# Side-chain changes in a minibinder for a Chloroflexota transcriptional repressor

The target is a transcriptional repressor from Chloroflexota, or possibly one domain of it.

Target sequence: MGVGQLTRAELIQEMRRRGIRVTAQRLALAELLAGTDEHLTAQEIYQRLQQRLPHITMGTVYNTLDALAKGGFVQPLPFPQGTRYDANPQPHANLICLQCGAIIDVPDTDGTMQRLREAVARAARFRVESQRVDFYGRCARCVAGSPSSAAGE

Starting minibinder: MLEELREKYKDSKKFMKQYDFVMSLLKSEEGLNVLETMFDFADGDLEMILDSFIDLLKDNGISVYSKTPEFANTLYKVYLEEIRPARRR

Predicted structure:
């Protein structure tokens, strides 16, 4: 069951179980991320939260994102134009377009990431507790939309 | 209820700063939306109510002190008895 399927009460309970002090500000941010498949920046999150919580600060947004990351609700994805936050709980690889910043989730439906994790753990006699797989390149839209004038950059 | 609290603590600079901020929230639709969001999210969870109020004060540069919990509880009661009913009508 993904985070986006939780009732508000269930989300509060799960946040507390993971050691996250719950406030209305933090809950609003968690609900925002649970209700979207977008990979938002902290600034984009702040702008959306201001509509309901106009007194919220960037400091509260960053502190909340840090708490959610420590609790395993989100994963920060560093990007040259700014960090984006991935709240997708399902095993997946991330495809990052270096041109437009798009982030595409590719589910691990065939178990390739799981097999890599298991092979590394076995080889190193290491208990792997988390895994992240990122690929950087250009998305199909950016490749298709690159006229000859853009290619000289 | 808020006027009674003000009379009780009117000589405290820390109280009056919190009081003036809260009164500014109560005078605008934007401020009323903040209180509605905060208190409805907490839905009677007093720990969350206090912690949310504290975060709101800190975001606005307002110091927290020993009487802040009494203020938060009083404000929440005012919200339930006066503010929320008026906004849902």
């Amino acid at each position: 069951m993904g985070v986006g399927q939780l009732t508000r009460a269930e989300l509060i309970q799960e946040m507390r179980r993971r050691g996250i002090r719950v406030t209305a500000q933090r809950l609003a941010l968690a609900e925002l991320l649970a209700g979207t498949d977008e990979h938002l920046t902290a600034q984009e999150i702040y702008q959306r939260l201001q509509q309901r919580l106009p007194h919220i600060t960037m400091g509260t947004v960053y502190n909340t994102l840090d708490a959610l990351a420590k609790g395993g609700f989100v994963q920060p994805l560093p990007f040259p134009q700014g960090t984006r936050y991935d709240a997708n709980p399902q095993p997946h690889a991330n495809l990052i377009c270096l041109q437009c910043g798009a982030i595409i989730d590719v589910p691990d439906t065939d178990g390739t990431m799981q097999r890599l994790r298991e092979a590394v753990a076995r080889a190193a006699r290491f208990r792997v507790e988390s895994q992240r797989v990122d690929f950087y390149g250009r998305c199909a839209r950016c490749v298709a939309g690159s006229p000859s004038s853009a290619a000289g950059e | 209820m808020l006027e009674e609290l003000r009379e009780k603590y009117k000589d405290s600079k820390k109280f009056m700063k919190q009081y003036d901020f809260v009164m500014s929230l109560l005078k605008s639709e934007e401020g009323l939306n903040v209180l509605e969001t905060m208190f409805d999210f907490a839905d009677g969870d007093l720990e969350m109510i206090l912690d949310s109020f504290i975060d709101l004060l800190k975001d606005n540069g307002i110091s927290v002190y020993s009487k802040t919990p009494e203020f938060a509880n009083t404000l929440y009661k005012v919200y339930l008895e006066e503010i929320r009913p008026a906004r849902r009508r």

All structures and outcomes here come from computation, and no affinity has been measured.

## 1. F41N

Substituting F41N in the binder's third helix is expected to hurt binding. In the starting design, the phenylalanine rests against the target's R8, A24, L27, A28 and R52, a patch that combines small and branched nonpolar residues with long arginine stems. Asparagine makes a hydrogen bond to R8 but gives up the packing, which is probably worth more. The starting design remains the reference, the design that each new variant is built on and compared with.

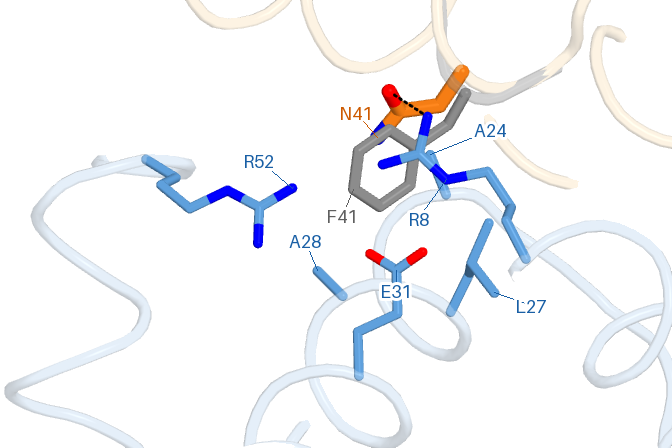
F41N beside target R8, A24, L27, A28, E31 and R52, with the old side chain in gray, the new one in orange and the target's residues in blue. These views use one predicted model apiece and draw its polar contacts as dashes; the discussion ignores those that don't recur across predictions.

## 2. D51N

With D51N, predicted affinity falls. The binder's D51, on the fourth helix, lies against R21 in a target loop, whereas the asparagine variant cannot be placed on the target with confidence. The two side chains are nearly the same shape, so the likely loss is the negative charge beside the arginine.

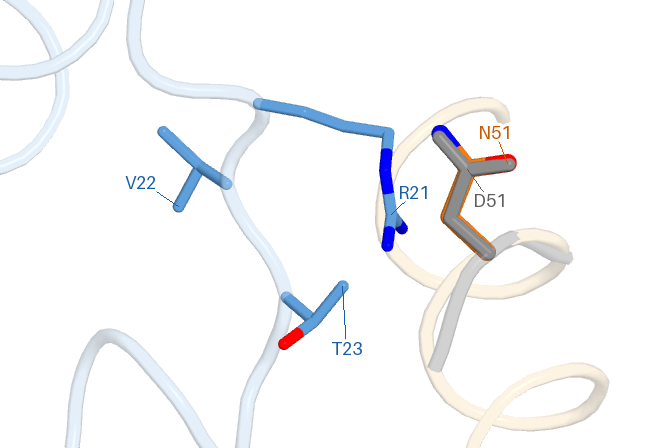
D51N with target R21, V22 and T23.

## 3. D45E

D45E is predicted to weaken binding. This binder loop residue forms a salt bridge with the target's R16 as either aspartate or glutamate, but in the variant the binder's E30 loses touch with target P54. The longer side chain may shift how the binder sits, though the contacts give no clear cause.

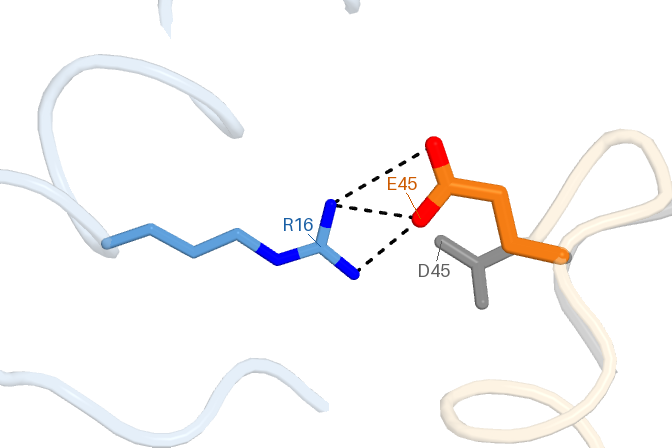
D45E with target R16.

## 4. L25M

Predicted affinity is essentially unchanged by L25M, in the binder's second helix. Leucine leans on the target's H55, while methionine only grazes it. The binder's F21 also loses contact with that histidine and its V34 gains one, so the changes may cancel out. The reference keeps its leucine.

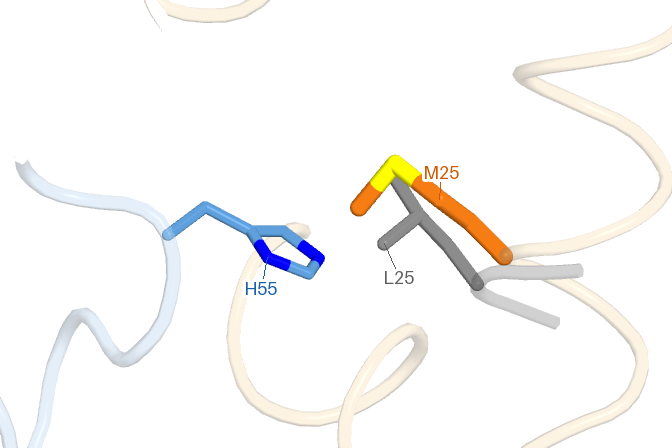
L25M with target H55.

## 5. F41W

F41W is expected to help. Tryptophan keeps the phenylalanine's contacts with target R8, L27, A28 and R52, although it drops A24. Its broader ring plausibly covers the nonpolar patch and the arginine stems more fully, which fits the setback with the small, polar asparagine. This variant becomes the reference.

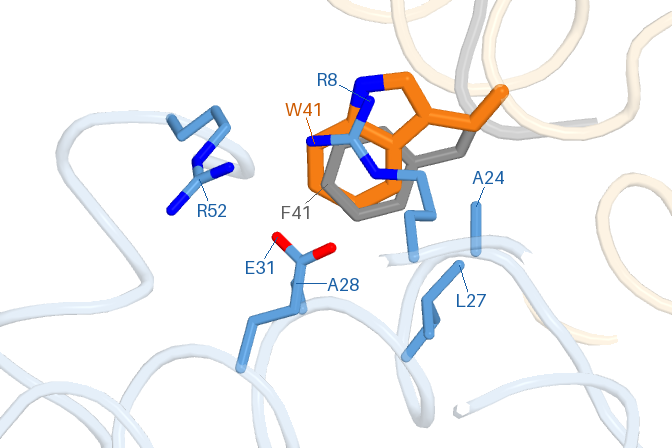
F41W among target R8, A24, L27, A28, E31 and R52.

## 6. D59W

Predicted affinity drops sharply with D59W. From the binder's fourth helix, the aspartate hydrogen-bonds to the target's T57 and T60 and nestles against T57. With tryptophan there, no reliable binding arrangement emerges. A carboxylate is a good acceptor for threonine hydroxyls, and a bulky ring probably can neither replace those bonds nor fit the space.

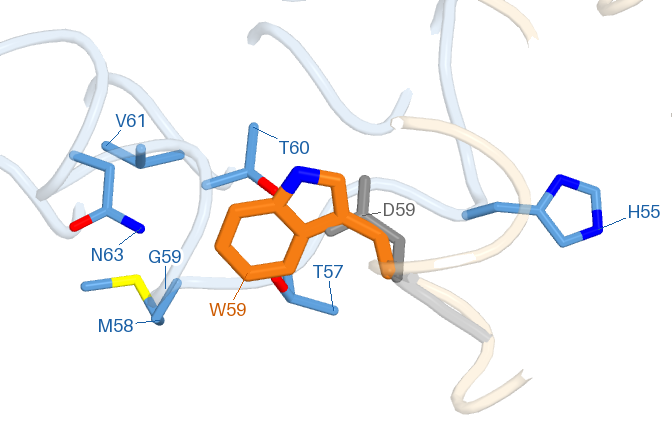
D59W, with the variant overlaid on the earlier design's pose, near target H55, T57, G59, T60 and N63.

## 7. D45E

Tried now in the W41 reference, D45E is again expected to hurt. The salt bridge to target R16 survives, and this time no contact is lost elsewhere, so the contacts do not explain the result. Even so, both backgrounds favor the shorter acid in this binder loop.

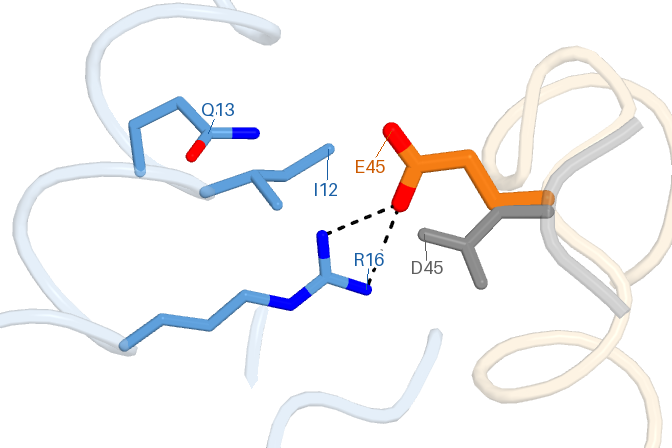
D45E with target I12, Q13 and R16.

## 8. D59Q

D59Q lowers predicted affinity. Glutamine merely brushes the target's Q25 and T60, and the aspartate's hydrogen bonds to T57 and T60 are gone. Elsewhere, the binder's E47 gains a salt bridge with target R16 and its V34 moves from target P54 to H55, while binder E30 and M38 lose target P54 and A24, respectively. The new contacts apparently do not make up for what is lost.

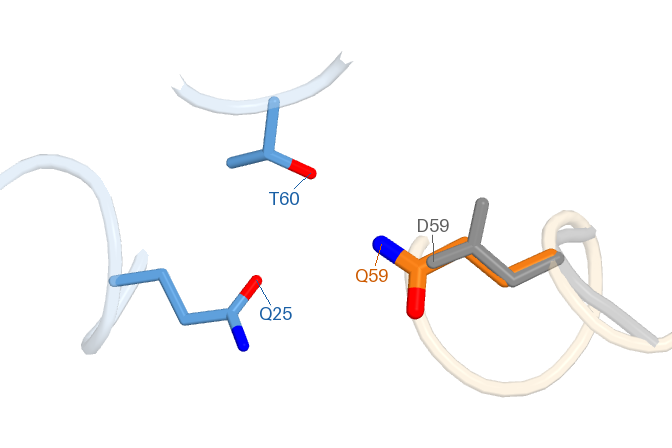
D59Q near target Q25 and T60, with the old binder overlaid on the new pose.

## 9. L56S

L56S, in the binder's fourth helix, is predicted to strengthen binding. The leucine sits against target H55, whereas serine makes only slight contact with Q25. Hydrogen bonds appear elsewhere, from binder T37 to target R52 and from binder N60 to target H55, while binder M38 eases away from target A24. The benefit may be indirect, with a smaller side chain letting its neighbors settle into better positions. S56 joins W41 in the new reference.

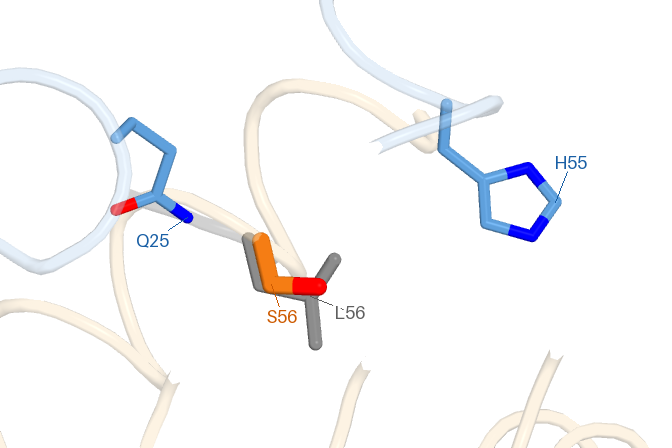
L56S with target Q25 and H55.

## 10. D59S

D59S is expected to hurt badly. In the reference, the binder's aspartate lies against target I56 and T57 and hydrogen-bonds to T57 and T60, but the serine variant has no dependable placement. Larger, smaller and neutral polar replacements have now all lost ground, suggesting that this site needs aspartate's particular combination of reach and charge.

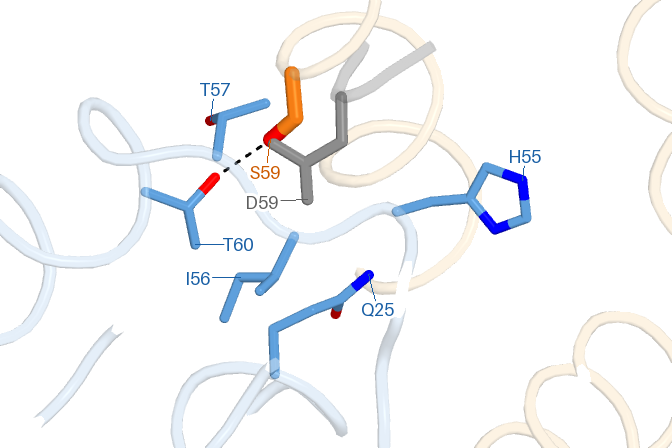
D59S with target Q25, H55, I56, T57 and T60.

## 11. T37D

A steep fall in predicted affinity follows T37D. The threonine, on the binder's third helix, hydrogen-bonds to target R52 and fits against both R52 and L53. An acid beside an arginine might look attractive, yet the variant's position on the target is uncertain. Aspartate lacks threonine's methyl group, and its charge may be costly to shield from water next to a leucine.

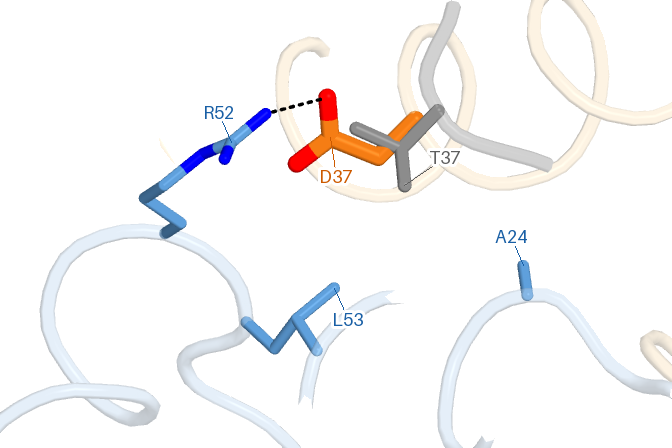
T37D with target A24, R52 and L53.

## 12. S52E

S52E is predicted to weaken binding severely. The binder's S52, in the fourth helix, tucks against target A24 and hydrogen-bonds to its backbone, with a further backbone hydrogen bond linking it to target Q25. The glutamate variant yields no convincing complex. So close to the target's main chain, there is probably little room for a long, charged side chain.

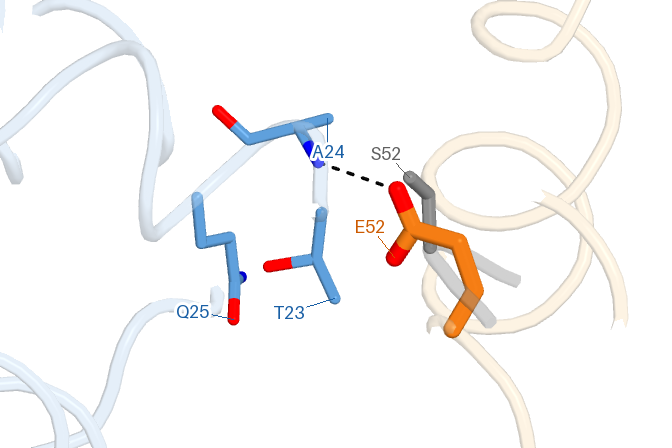
S52E with target T23, A24 and Q25.

## 13. M38F and M48E

Together, M38F and M48E cause a large drop in predicted affinity. The binder's M38, in the third helix, only skims target A24, while its M48, in the fourth, fills a largely nonpolar spot formed by target I12, V22 and T23. The variant cannot be docked with any certainty. Putting a charge in that spot is a plausible cause, but phenylalanine could also crowd the interface, and neither substitution is tested alone.

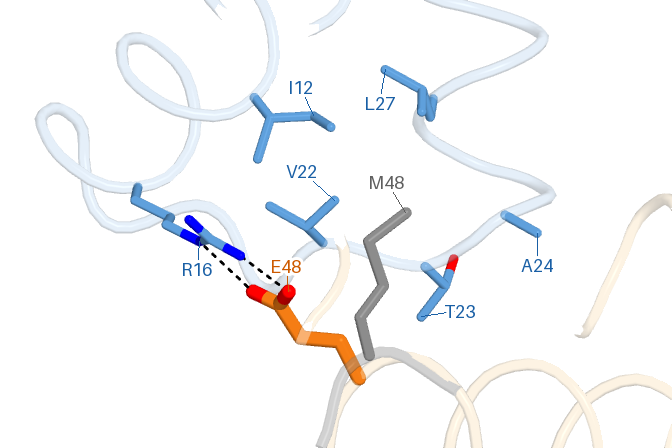
M48E with target I12, R16, V22, T23, A24 and L27.

## 14. F21E and S52V

Pairing F21E with S52V is expected to do substantial harm. In the reference, binder F21 has only a marginal contact with target H55, while binder S52 makes its close hydrogen bonds at target A24 and Q25. The variant's binding mode is unresolved. Valine is branched and has no hydroxyl, so a poor fit would agree with the S52E result. However, replacing the second helix's phenylalanine with an acid might also unsettle the binder's fold, and the effects cannot be separated.

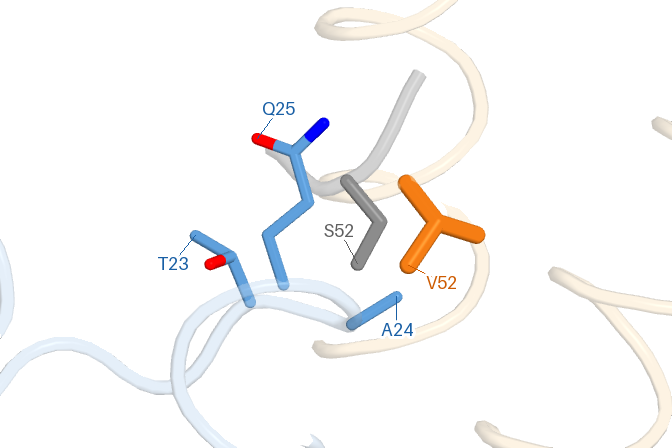
S52V with target T23, A24 and Q25.

## 15. L25W

With L25W, predicted affinity falls a long way. Tryptophan presses against target H55, which the leucine now scarcely reaches, and binder M38 regains firm contact with target A24. Meanwhile, binder D55 loses a hydrogen bond to target T23. These changes do not readily explain so large a drop. Since methionine was tolerated earlier, the ring's bulk may be the problem.

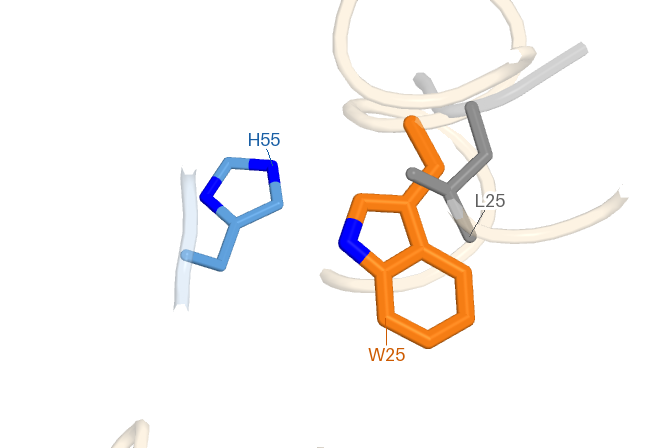
L25W with target H55.

## 16. W41N

W41N is expected to hurt greatly. It removes the binder ring that covers target R8, L27, A28 and R52, and the variant no longer has a well-defined place on the target. As with F41N, a small amide seems unable to stand in for a broad aromatic surface.

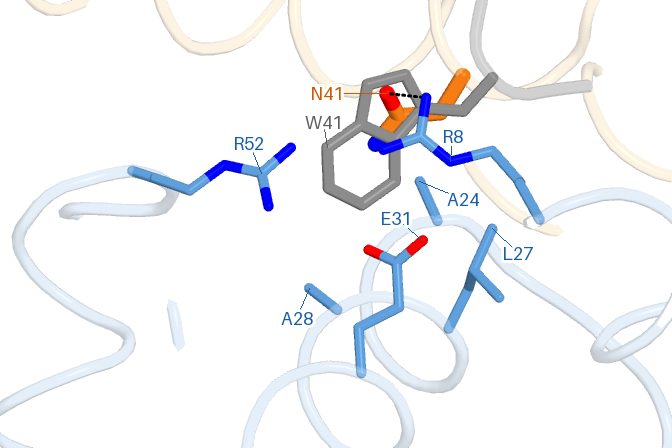
W41N among target R8, A24, L27, A28, E31 and R52.

## 17. E30I and D55N

Predicted affinity rises when E30I and D55N are made together. At binder position 30, in the third helix, isoleucine keeps glutamate's contact with target P54 and offers the proline ring a more nonpolar partner. At position 55, in the fourth helix, aspartate touches and hydrogen-bonds to target T23, whereas asparagine lies against Q25 and hydrogen-bonds to T60. Either change could account for the gain, or both could contribute. Both are carried into the new reference.

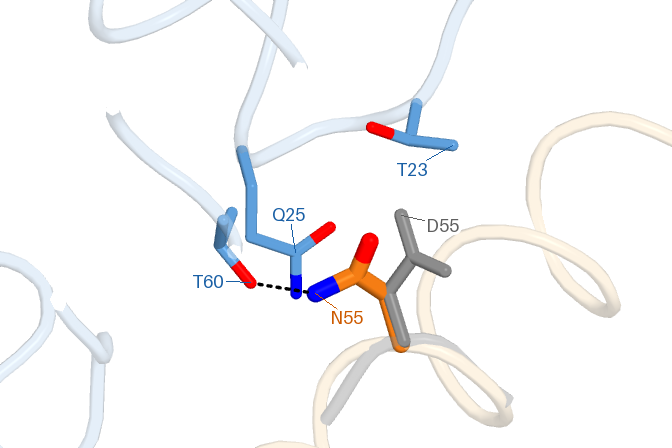
D55N with target T23, Q25 and T60.

## 18. W41N

In the reference carrying I30 and N55, W41N is again predicted to weaken binding drastically. Without the tryptophan against target R8, L27, A28 and R52, no trustworthy complex is found. The latest substitutions do not appear to make the ring dispensable, and the reference stands.

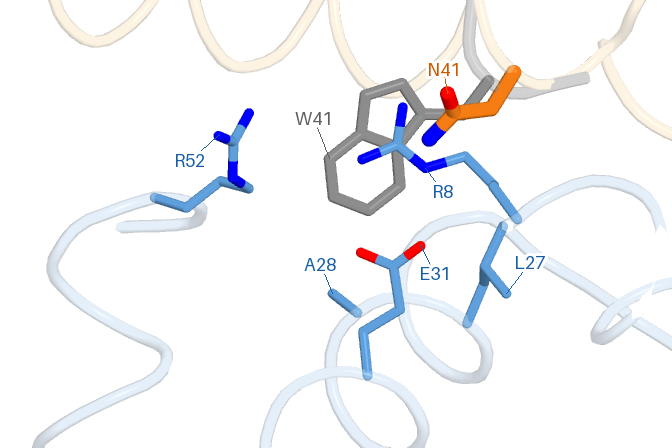
W41N, with the variant overlaid on the earlier design's pose, near target R8, L27, A28, E31 and R52.

## The final design

The best design is variant 17, which carries E30I, F41W, D55N and L56S. It is predicted to bind far more strongly than the starting design, and its interface is modelled with confidence.

Final sequence: MLEELREKYKDSKKFMKQYDFVMSLLKSEIGLNVLETMFDWADGDLEMILDSFINSLKDNGISVYSKTPEFANTLYKVYLEEIRPARRR

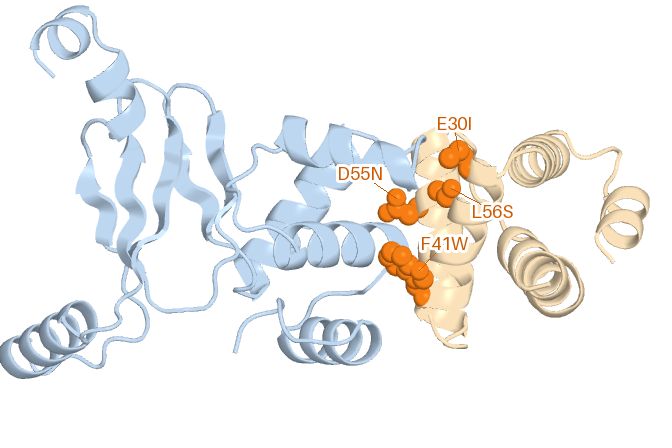
The final complex, with the target in pale blue, the binder in pale orange and the side chains that differ from the start as orange spheres.

## What this target wants from a binder

The predictions favor a large aromatic residue at binder position 41, covering target R8, L27, A28 and R52. Tryptophan does best of those tried, and asparagine loses in every background. Further nonpolar contacts come from binder M48, against target I12, V22 and T23, and from binder I30 and V34, against target P54, although none of these is tested alone.

The polar sites favor short, well-matched side chains. On the binder, that means D59 for target T57 and T60, S52 for the A24 backbone, and T37 for R52 and L53. Aspartates at binder positions 45 and 51 suit the target's R16 and R21. A small serine at binder position 56 is preferred to leucine, and N55, which reaches target Q25 and T60, is supported only together with I30.

The predictions argue against replacing the binder's D59, lengthening D45, neutralizing D51, or putting tryptophan at position 25. They also disfavor acids at the snug binder positions 37 and 52, and possibly at 48, even though the target's surface is rich in arginine.